# A nanobody interface with an actinomycete ParB/Sulfiredoxin domain

The target was a ParB/Sulfiredoxin domain-containing protein from Actinomycetes: MAISPVHLPTALVARYRAVDRERVGSALVDTPRHLDALTSDIEEHGILTPLNLGFNEEFGTLDGNHRIAVALRLGLESVPVALFAEALSPRPEHARPMRPDDLAVLRHSLESARPRPLTPSGRSRTAGGGPRRR

The starting binder was a 118-residue nanobody: QVQLQESGGGLVQAGGSLRLSCAASGYPFSFSSFGWYRQAPGKEREFVAAINPFDNTRYADSVKGRFTISRDNAKNTVYLQMNSLKPEDTAVYYCAAFAVFLGLSEYWGQGTQVTVSS

Backbone model:
Amino acid sequence: MAISPVHLPTALVARYRAVDRERVGSALVDTPRHLDALTSDIEEHGILTPLNLGFNEEFGTLDGNHRIAVALRLGLESVPVALFAEALSPRPEHARPMRPDDLAVLRHSLESARPRPLTPSGRSRTAGGGPRRR
Amino acid sequence: QVQLQESGGGLVQAGGSLRLSCAASGYPFSFSSFGWYRQAPGKEREFVAAINPFDNTRYADSVKGRFTISRDNAKNTVYLQMNSLKPEDTAVYYCAAFAVFLGLSEYWGQGTQVTVSS
């Protein structure tokens, strides 16, 4: 099953950009000419391949550092992101610390994006959560 | 809710191979990252290998080139293929799942013993 993307604020996603990885790369992907070409493509077509953001309570790991850099350059308010849970240990070298406010947003977005499995609870999704009334 | 069952451990001679399996049940497997960790007697638990939903893998230096982590989303199972085993690989091996729902972020199996004789 493919992970369905969610749209997240560009500023939020950019906080998990691994700057050191952008300085290290091949001439084919890190040149100013390559970034300019990507900018032109995204400006015309949008971001077609979602960024990948792994996260947990301690850190986030972003794949798509060039796409987020271009999104910032173009002033895009949001970007499409495939979210997933990331292993807590060991911390990847380029992981960025998780901000508590961001964690709340990311957890909520992941819960809203997932296909819901059928559940034997006997309650439909339209039943409004049931017993939280007081 | 997530339950993890390891299997495939046992006694093997140095230079041999074993394949560990970790069957997961509960919430959807496809949103989780998984890892293998091991603990030898008198030592702290150490990382062995991890795999994310996009099949990106990471390995401890001590096992690179000898161990391979993989996942089968159709079977909700994570594997650890261990080749060229050494006595130093003797440990209890644990499967771990990482999920971010309902305030729960990690789940652990009970472990499976791997013993490598010289």

The target site comprised strand residues Asn52, Phe55 and Ala82–Ala85, the loop from Glu86 to Pro92, and helical Leu103, Arg107 and Leu110, with other loop residues including Ile3, Asn56 and Arg114. Numbering is sequential along each chain and follows no antibody scheme. All structures and outcomes were computed, with no affinity measured.

Each trial mutated the incumbent, the best binder so far, and was compared with it. The first incumbent was the starting nanobody, which could not be placed reliably on the target.

## The three binding loops

The first trial put aspartate in place of Phe54 in CDR2 and leucine in place of Phe98 in CDR3, and the modelled interaction became weaker. Both mutations removed aromatic rings, but neither binder had a dependable pose in which to trace the loss.

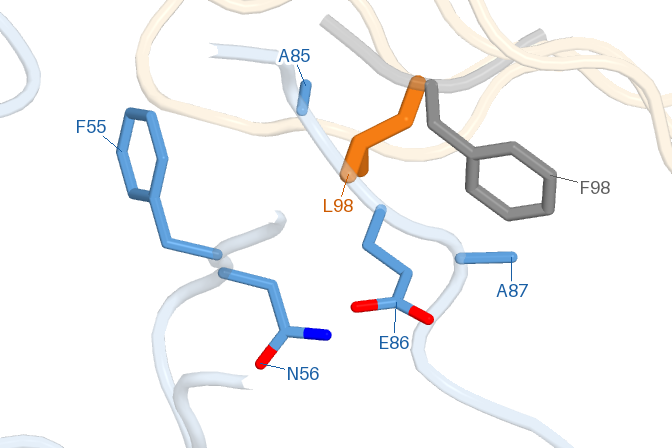
Leucine (orange) in place of Phe98 (gray, old binder overlaid on the new pose), with target Phe55, Asn56 and Ala85–Ala87 (blue). Throughout, dashed lines are the polar contacts of just the one model drawn; the text follows the consensus of the predictions, so the two can differ.

Alanine in place of Ser33 in CDR1, with leucine in place of Arg58 in CDR2, weakened the modelled interaction. A hydroxyl and a positive charge were lost, and the binder's placement stayed uncertain.

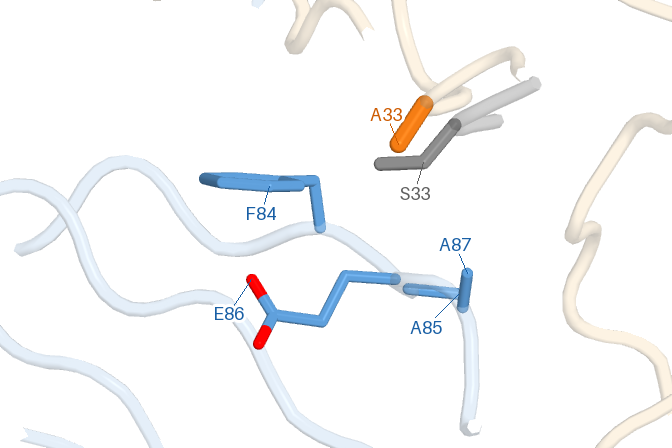
Alanine in place of Ser33, with target Phe84–Ala87.

Arginine in place of Ser33 and tryptophan in place of Phe54 gave a weaker modelled interaction. Both side chains were bulkier, though there was no trustworthy pose in which to look for crowding.

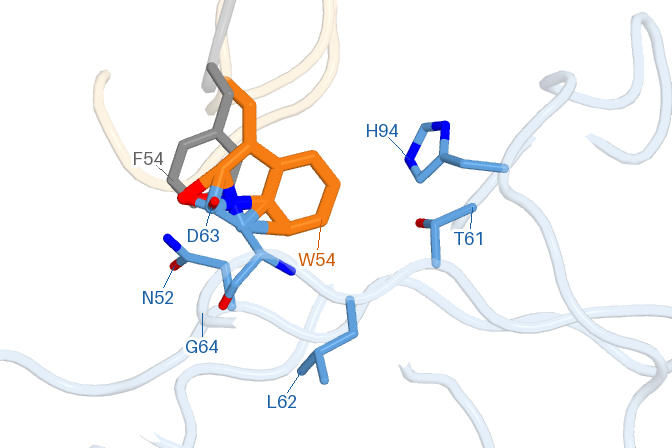
Tryptophan in place of Phe54, old binder overlaid on the new pose, with target Asn52, Thr61–Gly64 and His94.

With lysine in place of Ser30 in CDR1 and aspartate in place of Glu106 in CDR3, the modelled interaction weakened. Adding a positive charge and shortening an acidic side chain left the pose unresolved.

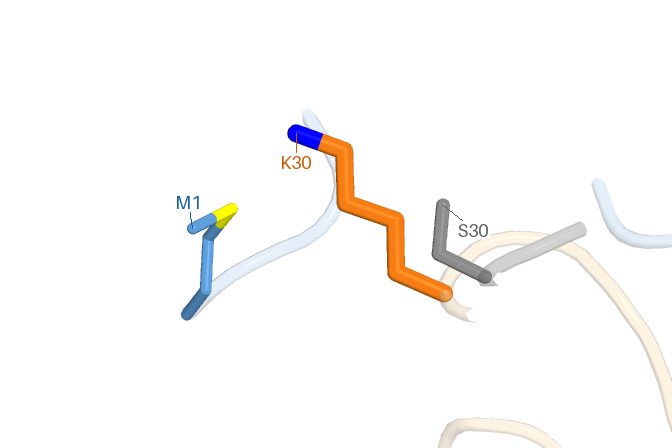
Lysine in place of Ser30, with target Met1.

Leucine in place of Asn52 in CDR2 and isoleucine in place of Leu102 in CDR3 made the modelled interaction weaker. The former exchanged a polar amide for hydrocarbon and the latter moved a branch point; no reliable contacts explained the result.

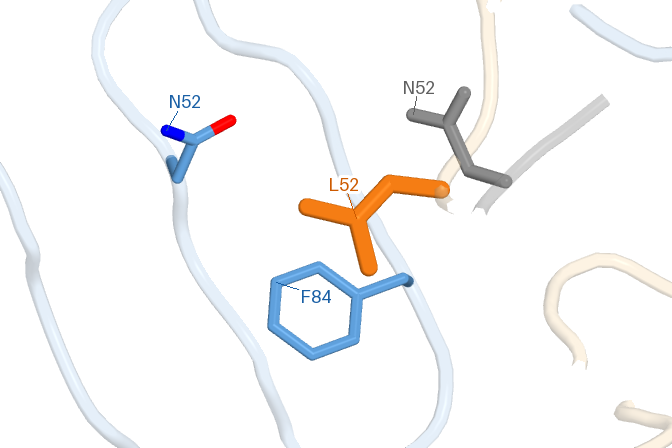
Leucine in place of binder Asn52, old binder overlaid on the new pose, with target Asn52 and Phe84.

Isoleucine in place of the binder's Asn52, with tryptophan in place of Ala99 in CDR3, also weakened it. The extra hydrophobic surface brought no settled placement.

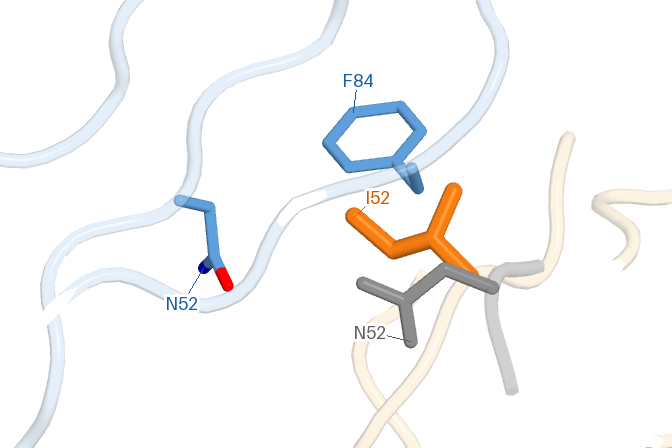
Isoleucine in place of binder Asn52, old binder overlaid on the new pose, with target Asn52 and Phe84.

## CDR3 and CDR1

Leucine in place of Phe101 in CDR3 left the modelled interaction about the same. The ring seemed dispensable, although the pose was still uncertain, and the starting nanobody remained the incumbent.

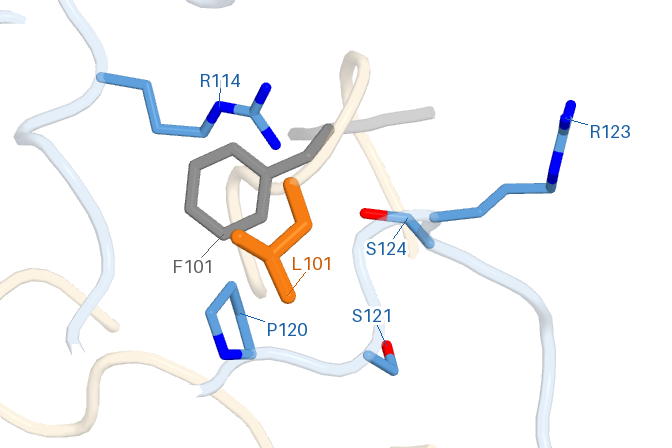
Leucine in place of Phe101, old binder overlaid on the new pose, with target Arg114, Pro120, Ser121, Arg123 and Ser124.

Serine in place of Pro28 in CDR1, together with leucine in place of Phe98, produced a weaker modelled interaction. Removing proline can loosen a loop, but without a credible pose the cause was unknown.

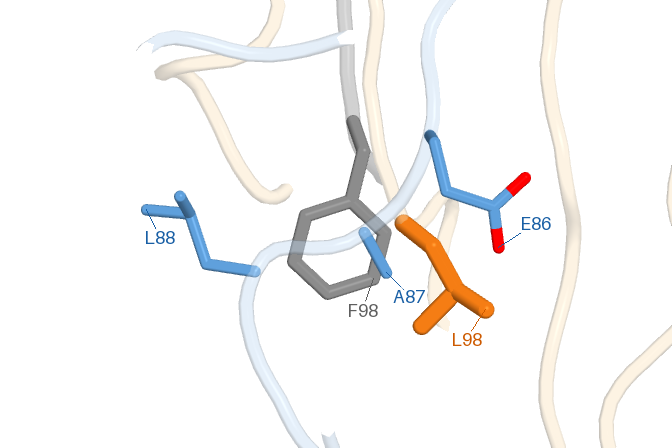
Leucine in place of Phe98, with target Glu86, Ala87 and Leu88.

Threonine in place of Ser33 and leucine in place of Phe101 strengthened the modelled interaction, and this variant became the incumbent. It had a well-defined pose. Thr33 formed hydrogen bonds with the backbone of target Ala85, including through its own backbone, and both hydrogen-bonded to and rested against target Glu86. Leu101 only grazed target Glu111 and Arg114.

Since Leu101 alone had changed little, threonine appeared to make the difference, at least in its company. Threonine keeps serine's hydroxyl and adds a branch that favors an extended backbone, which plausibly suited the end of a target strand.

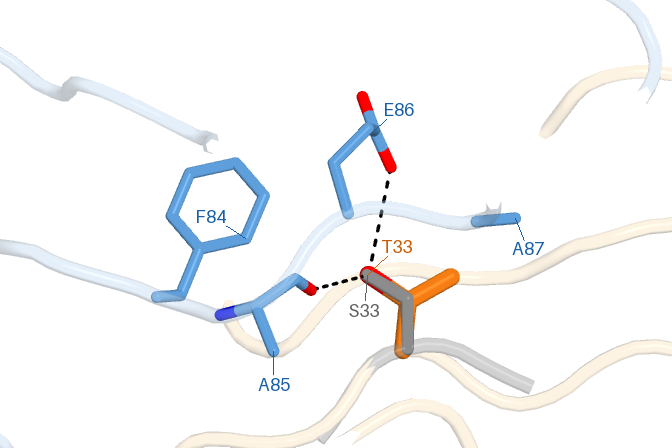
Threonine in place of Ser33, with target Phe84–Ala87.

Leucine in place of Phe31 in CDR1 and lysine in place of Arg58 made the modelled interaction far weaker. Phe31 had lain against target Ile3, Leu110 and Arg114 and shared a backbone hydrogen bond with Ala85, while Arg58 had hydrogen-bonded to the backbone of target Pro90. The variant lost its defined pose, and the mutations' effects could not be separated.

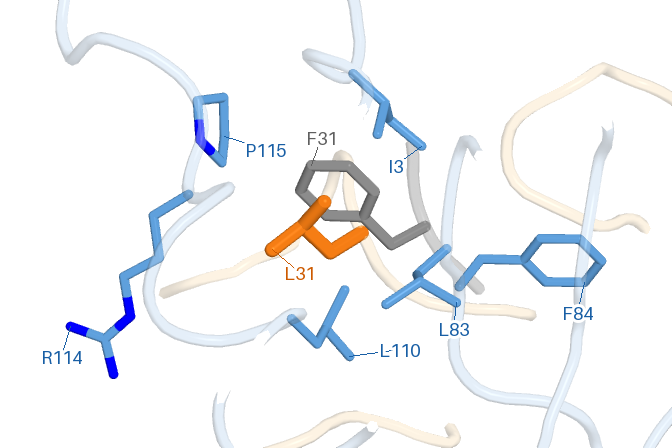
Leucine in place of Phe31, with target Ile3, Leu83, Phe84, Leu110, Arg114 and Pro115.

Leucine in place of Phe98, now on its own, greatly weakened the modelled interaction. The ring had rested on target Glu86 and Ala87, and without it no reliable pose remained. A broad, flat face probably covered this stretch of loop better than a branched side chain could, consistent with both earlier losses involving Leu98.

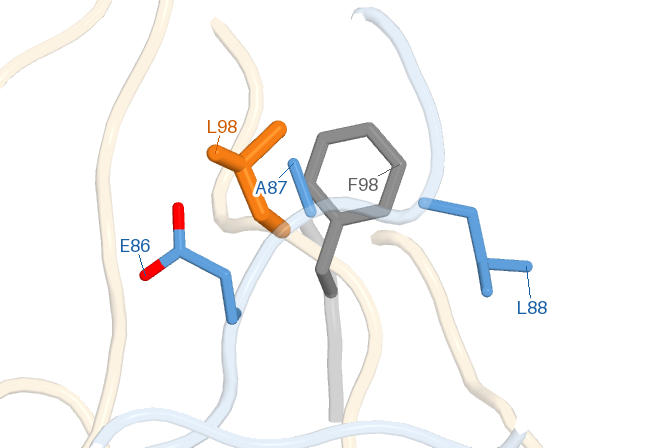
Leucine in place of Phe98, with target Glu86, Ala87 and Leu88.

With proline in place of Leu102, the modelled interaction became far stronger, and the mutation was carried forward. Leu102 had made no persistent contact, and Pro102 merely brushed target Glu111, but binder Val100 gained packing against target Asn56. Direct contacts hardly accounted for so large a gain. Proline restricts the backbone and may have held CDR3 in a favorable shape.

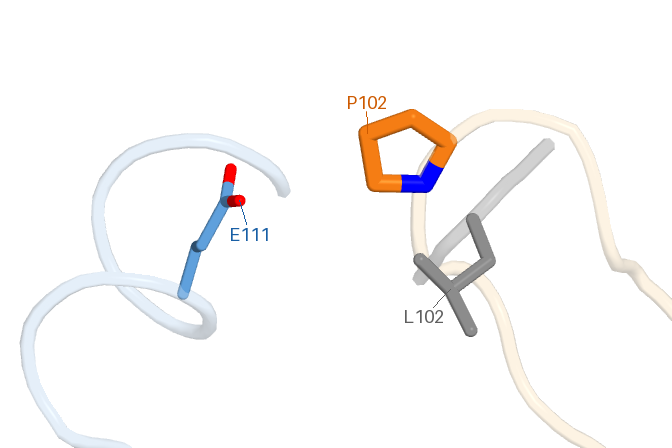
Proline in place of Leu102, old binder overlaid on the new pose, with target Glu111.

## The margins of the interface

Serine in place of Phe31 and glutamate in place of Ser105 in CDR3 gave a stronger modelled interaction and a new incumbent. Of Phe31's target partners, Ser31 kept only Ile3, and Glu105 lost the light touch that Ser105 had made on target Glu57.

The pose shifted. Thr33 gave up target Glu86 and its backbone-to-backbone bond with Ala85, but now packed against Ala87. Framework Tyr37 came to lie against target Leu88 and hydrogen-bond to its backbone. The gain may have come from this reseating, though neither mutation could be credited alone. Evidently the ring at position 31 was not essential.

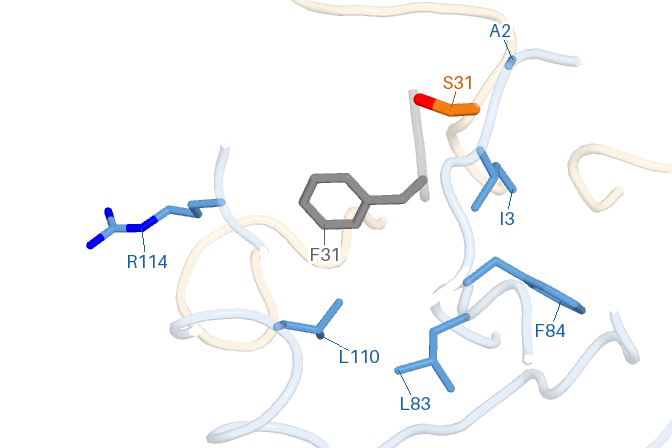
Serine in place of Phe31, with target Ala2, Ile3, Leu83, Phe84, Leu110 and Arg114.

Serine in place of Glu106 made no appreciable difference to the modelled interaction and was not kept. Glu106 had only skimmed target Leu88 and serine made no lasting contact, as expected of a peripheral position.

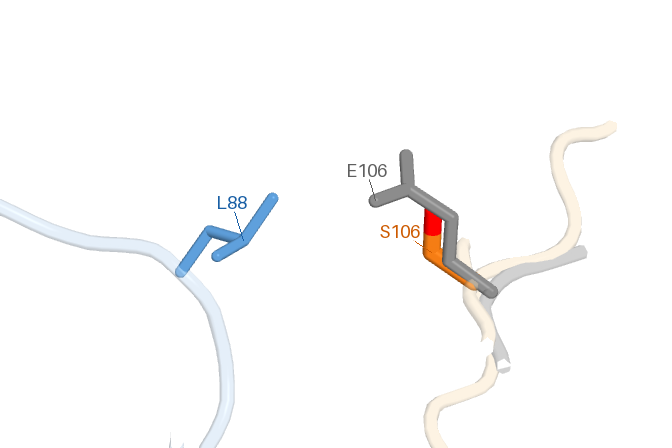
Serine in place of Glu106, with target Leu88.

## Around target Phe84 and the adjoining loop

Phenylalanine in place of Thr33 and tyrosine in place of Val100 left the modelled interaction essentially unchanged, and the incumbent stood. The pose, however, was different. Val100 had nestled among target Phe55, Phe84, Ala85 and Leu110, whereas Tyr100 lay against Arg114. Phe33 lost threonine's hydrogen bond to Ala85 and its packing on Ala87, instead covering Phe84, Ala85 and Leu110. It may have compensated by occupying much of the hydrophobic patch that valine had left.

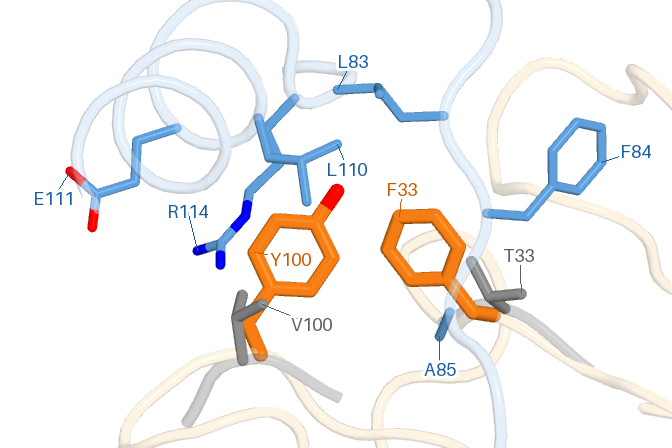
Tyrosine in place of Val100 and phenylalanine in place of Thr33, old binder overlaid on the new pose, with target Leu83–Ala85, Leu110, Glu111 and Arg114.

Isoleucine in place of Phe54 and lysine in place of Arg58 left the modelled interaction much weaker, with no dependable pose. Phe54 had covered target Ile3, Asn52 and Phe84. Arg58 had formed a salt bridge with target Glu86, hydrogen-bonded to Ser89 and the Ala87 backbone, and leaned on Pro92. Lysine retains the charge but lacks arginine's flat array of hydrogen-bond donors. Both large losses involving Lys58 fitted that explanation, but each included a second mutation.

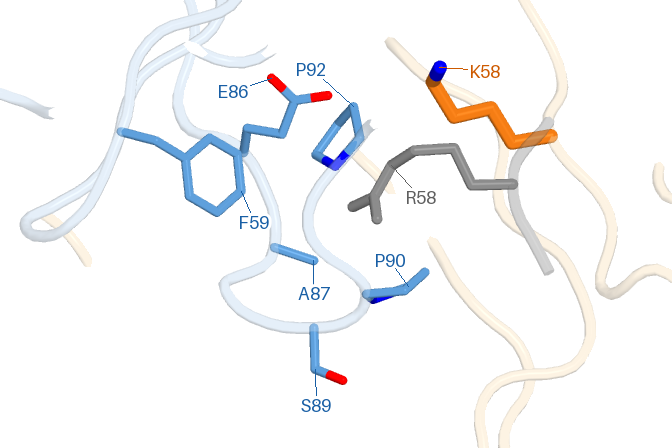
Lysine in place of Arg58, with target Phe59, Glu86, Ala87, Ser89, Pro90 and Pro92.

Tryptophan in place of the binder's Asn52, with tyrosine in place of Val100, sharply weakened the modelled interaction. Both original residues had packed against target Phe84, and their larger replacements yielded no reliable pose. Crowding was plausible, and this time no Phe33 was present to take over the patch, but neither mutation was tested alone.

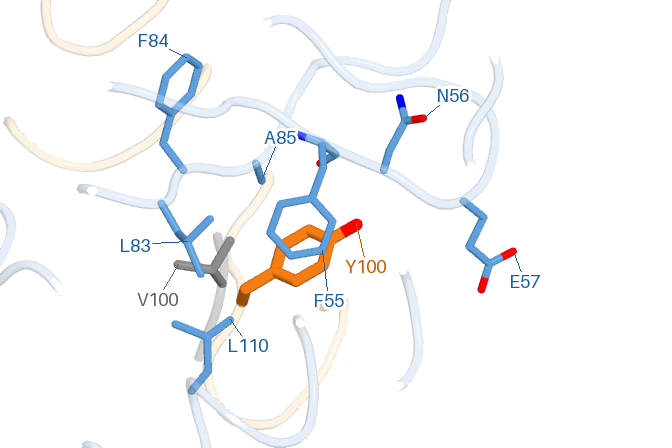
Tyrosine in place of Val100, variant overlaid on the incumbent's pose, with target Phe55–Glu57, Leu83–Ala85 and Leu110.

## The resulting interface

The best design overall carried Ser31, Thr33, Leu101, Pro102 and Glu105. Its modelled interaction was far stronger than that of the starting nanobody, and its interface was predicted with confidence.

Its sequence was: QVQLQESGGGLVQAGGSLRLSCAASGYPFSSSTFGWYRQAPGKEREFVAAINPFDNTRYADSVKGRFTISRDNAKNTVYLQMNSLKPEDTAVYYCAAFAVLPGLEEYWGQGTQVTVSS

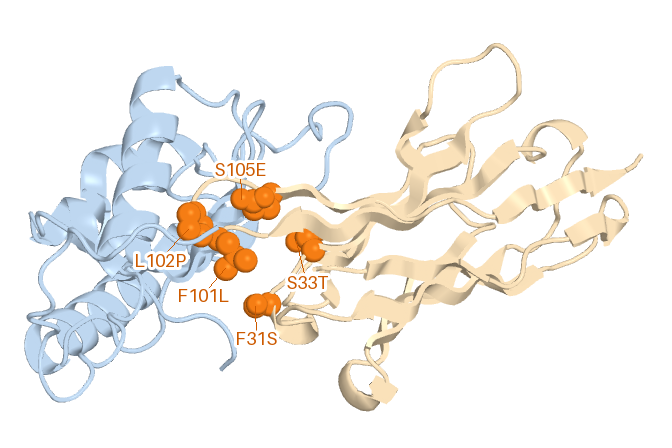
The final complex, with the target pale blue, the binder pale orange and side chains differing from the start as orange spheres.

The predictions favored hydrophobic cover around target Phe84. Compact Val100 filled the patch shared with Phe55, Ala85 and Leu110, while binder Pro53 and aromatic Phe54 bridged Phe84 and Ile3. Binder Asn52 also met Phe84, and Leu104 lay on target Phe55 and Asn56.

Along target Ala85–Pro92, they favored hydrogen bonding combined with flat packing surfaces: a small, branched hydroxyl side chain at binder position 33, an aromatic ring at 98, and arginine at 58 to engage Glu86, Ala87 and Ser89. Framework Tyr37 and Phe47 met target Leu88 and Ser89. Proline was strongly preferred to leucine at 102, where it finally rested against target Arg114. Position 31 could be small, and 101 and 106 tolerated the substitutions tried.

The clearest change to avoid was leucine in place of Phe98. On the less certain evidence of paired mutations, the predictions also disfavored replacing Arg58 or Phe54, putting larger hydrophobic residues at binder position 52, and enlarging Val100 without another side chain to cover its patch.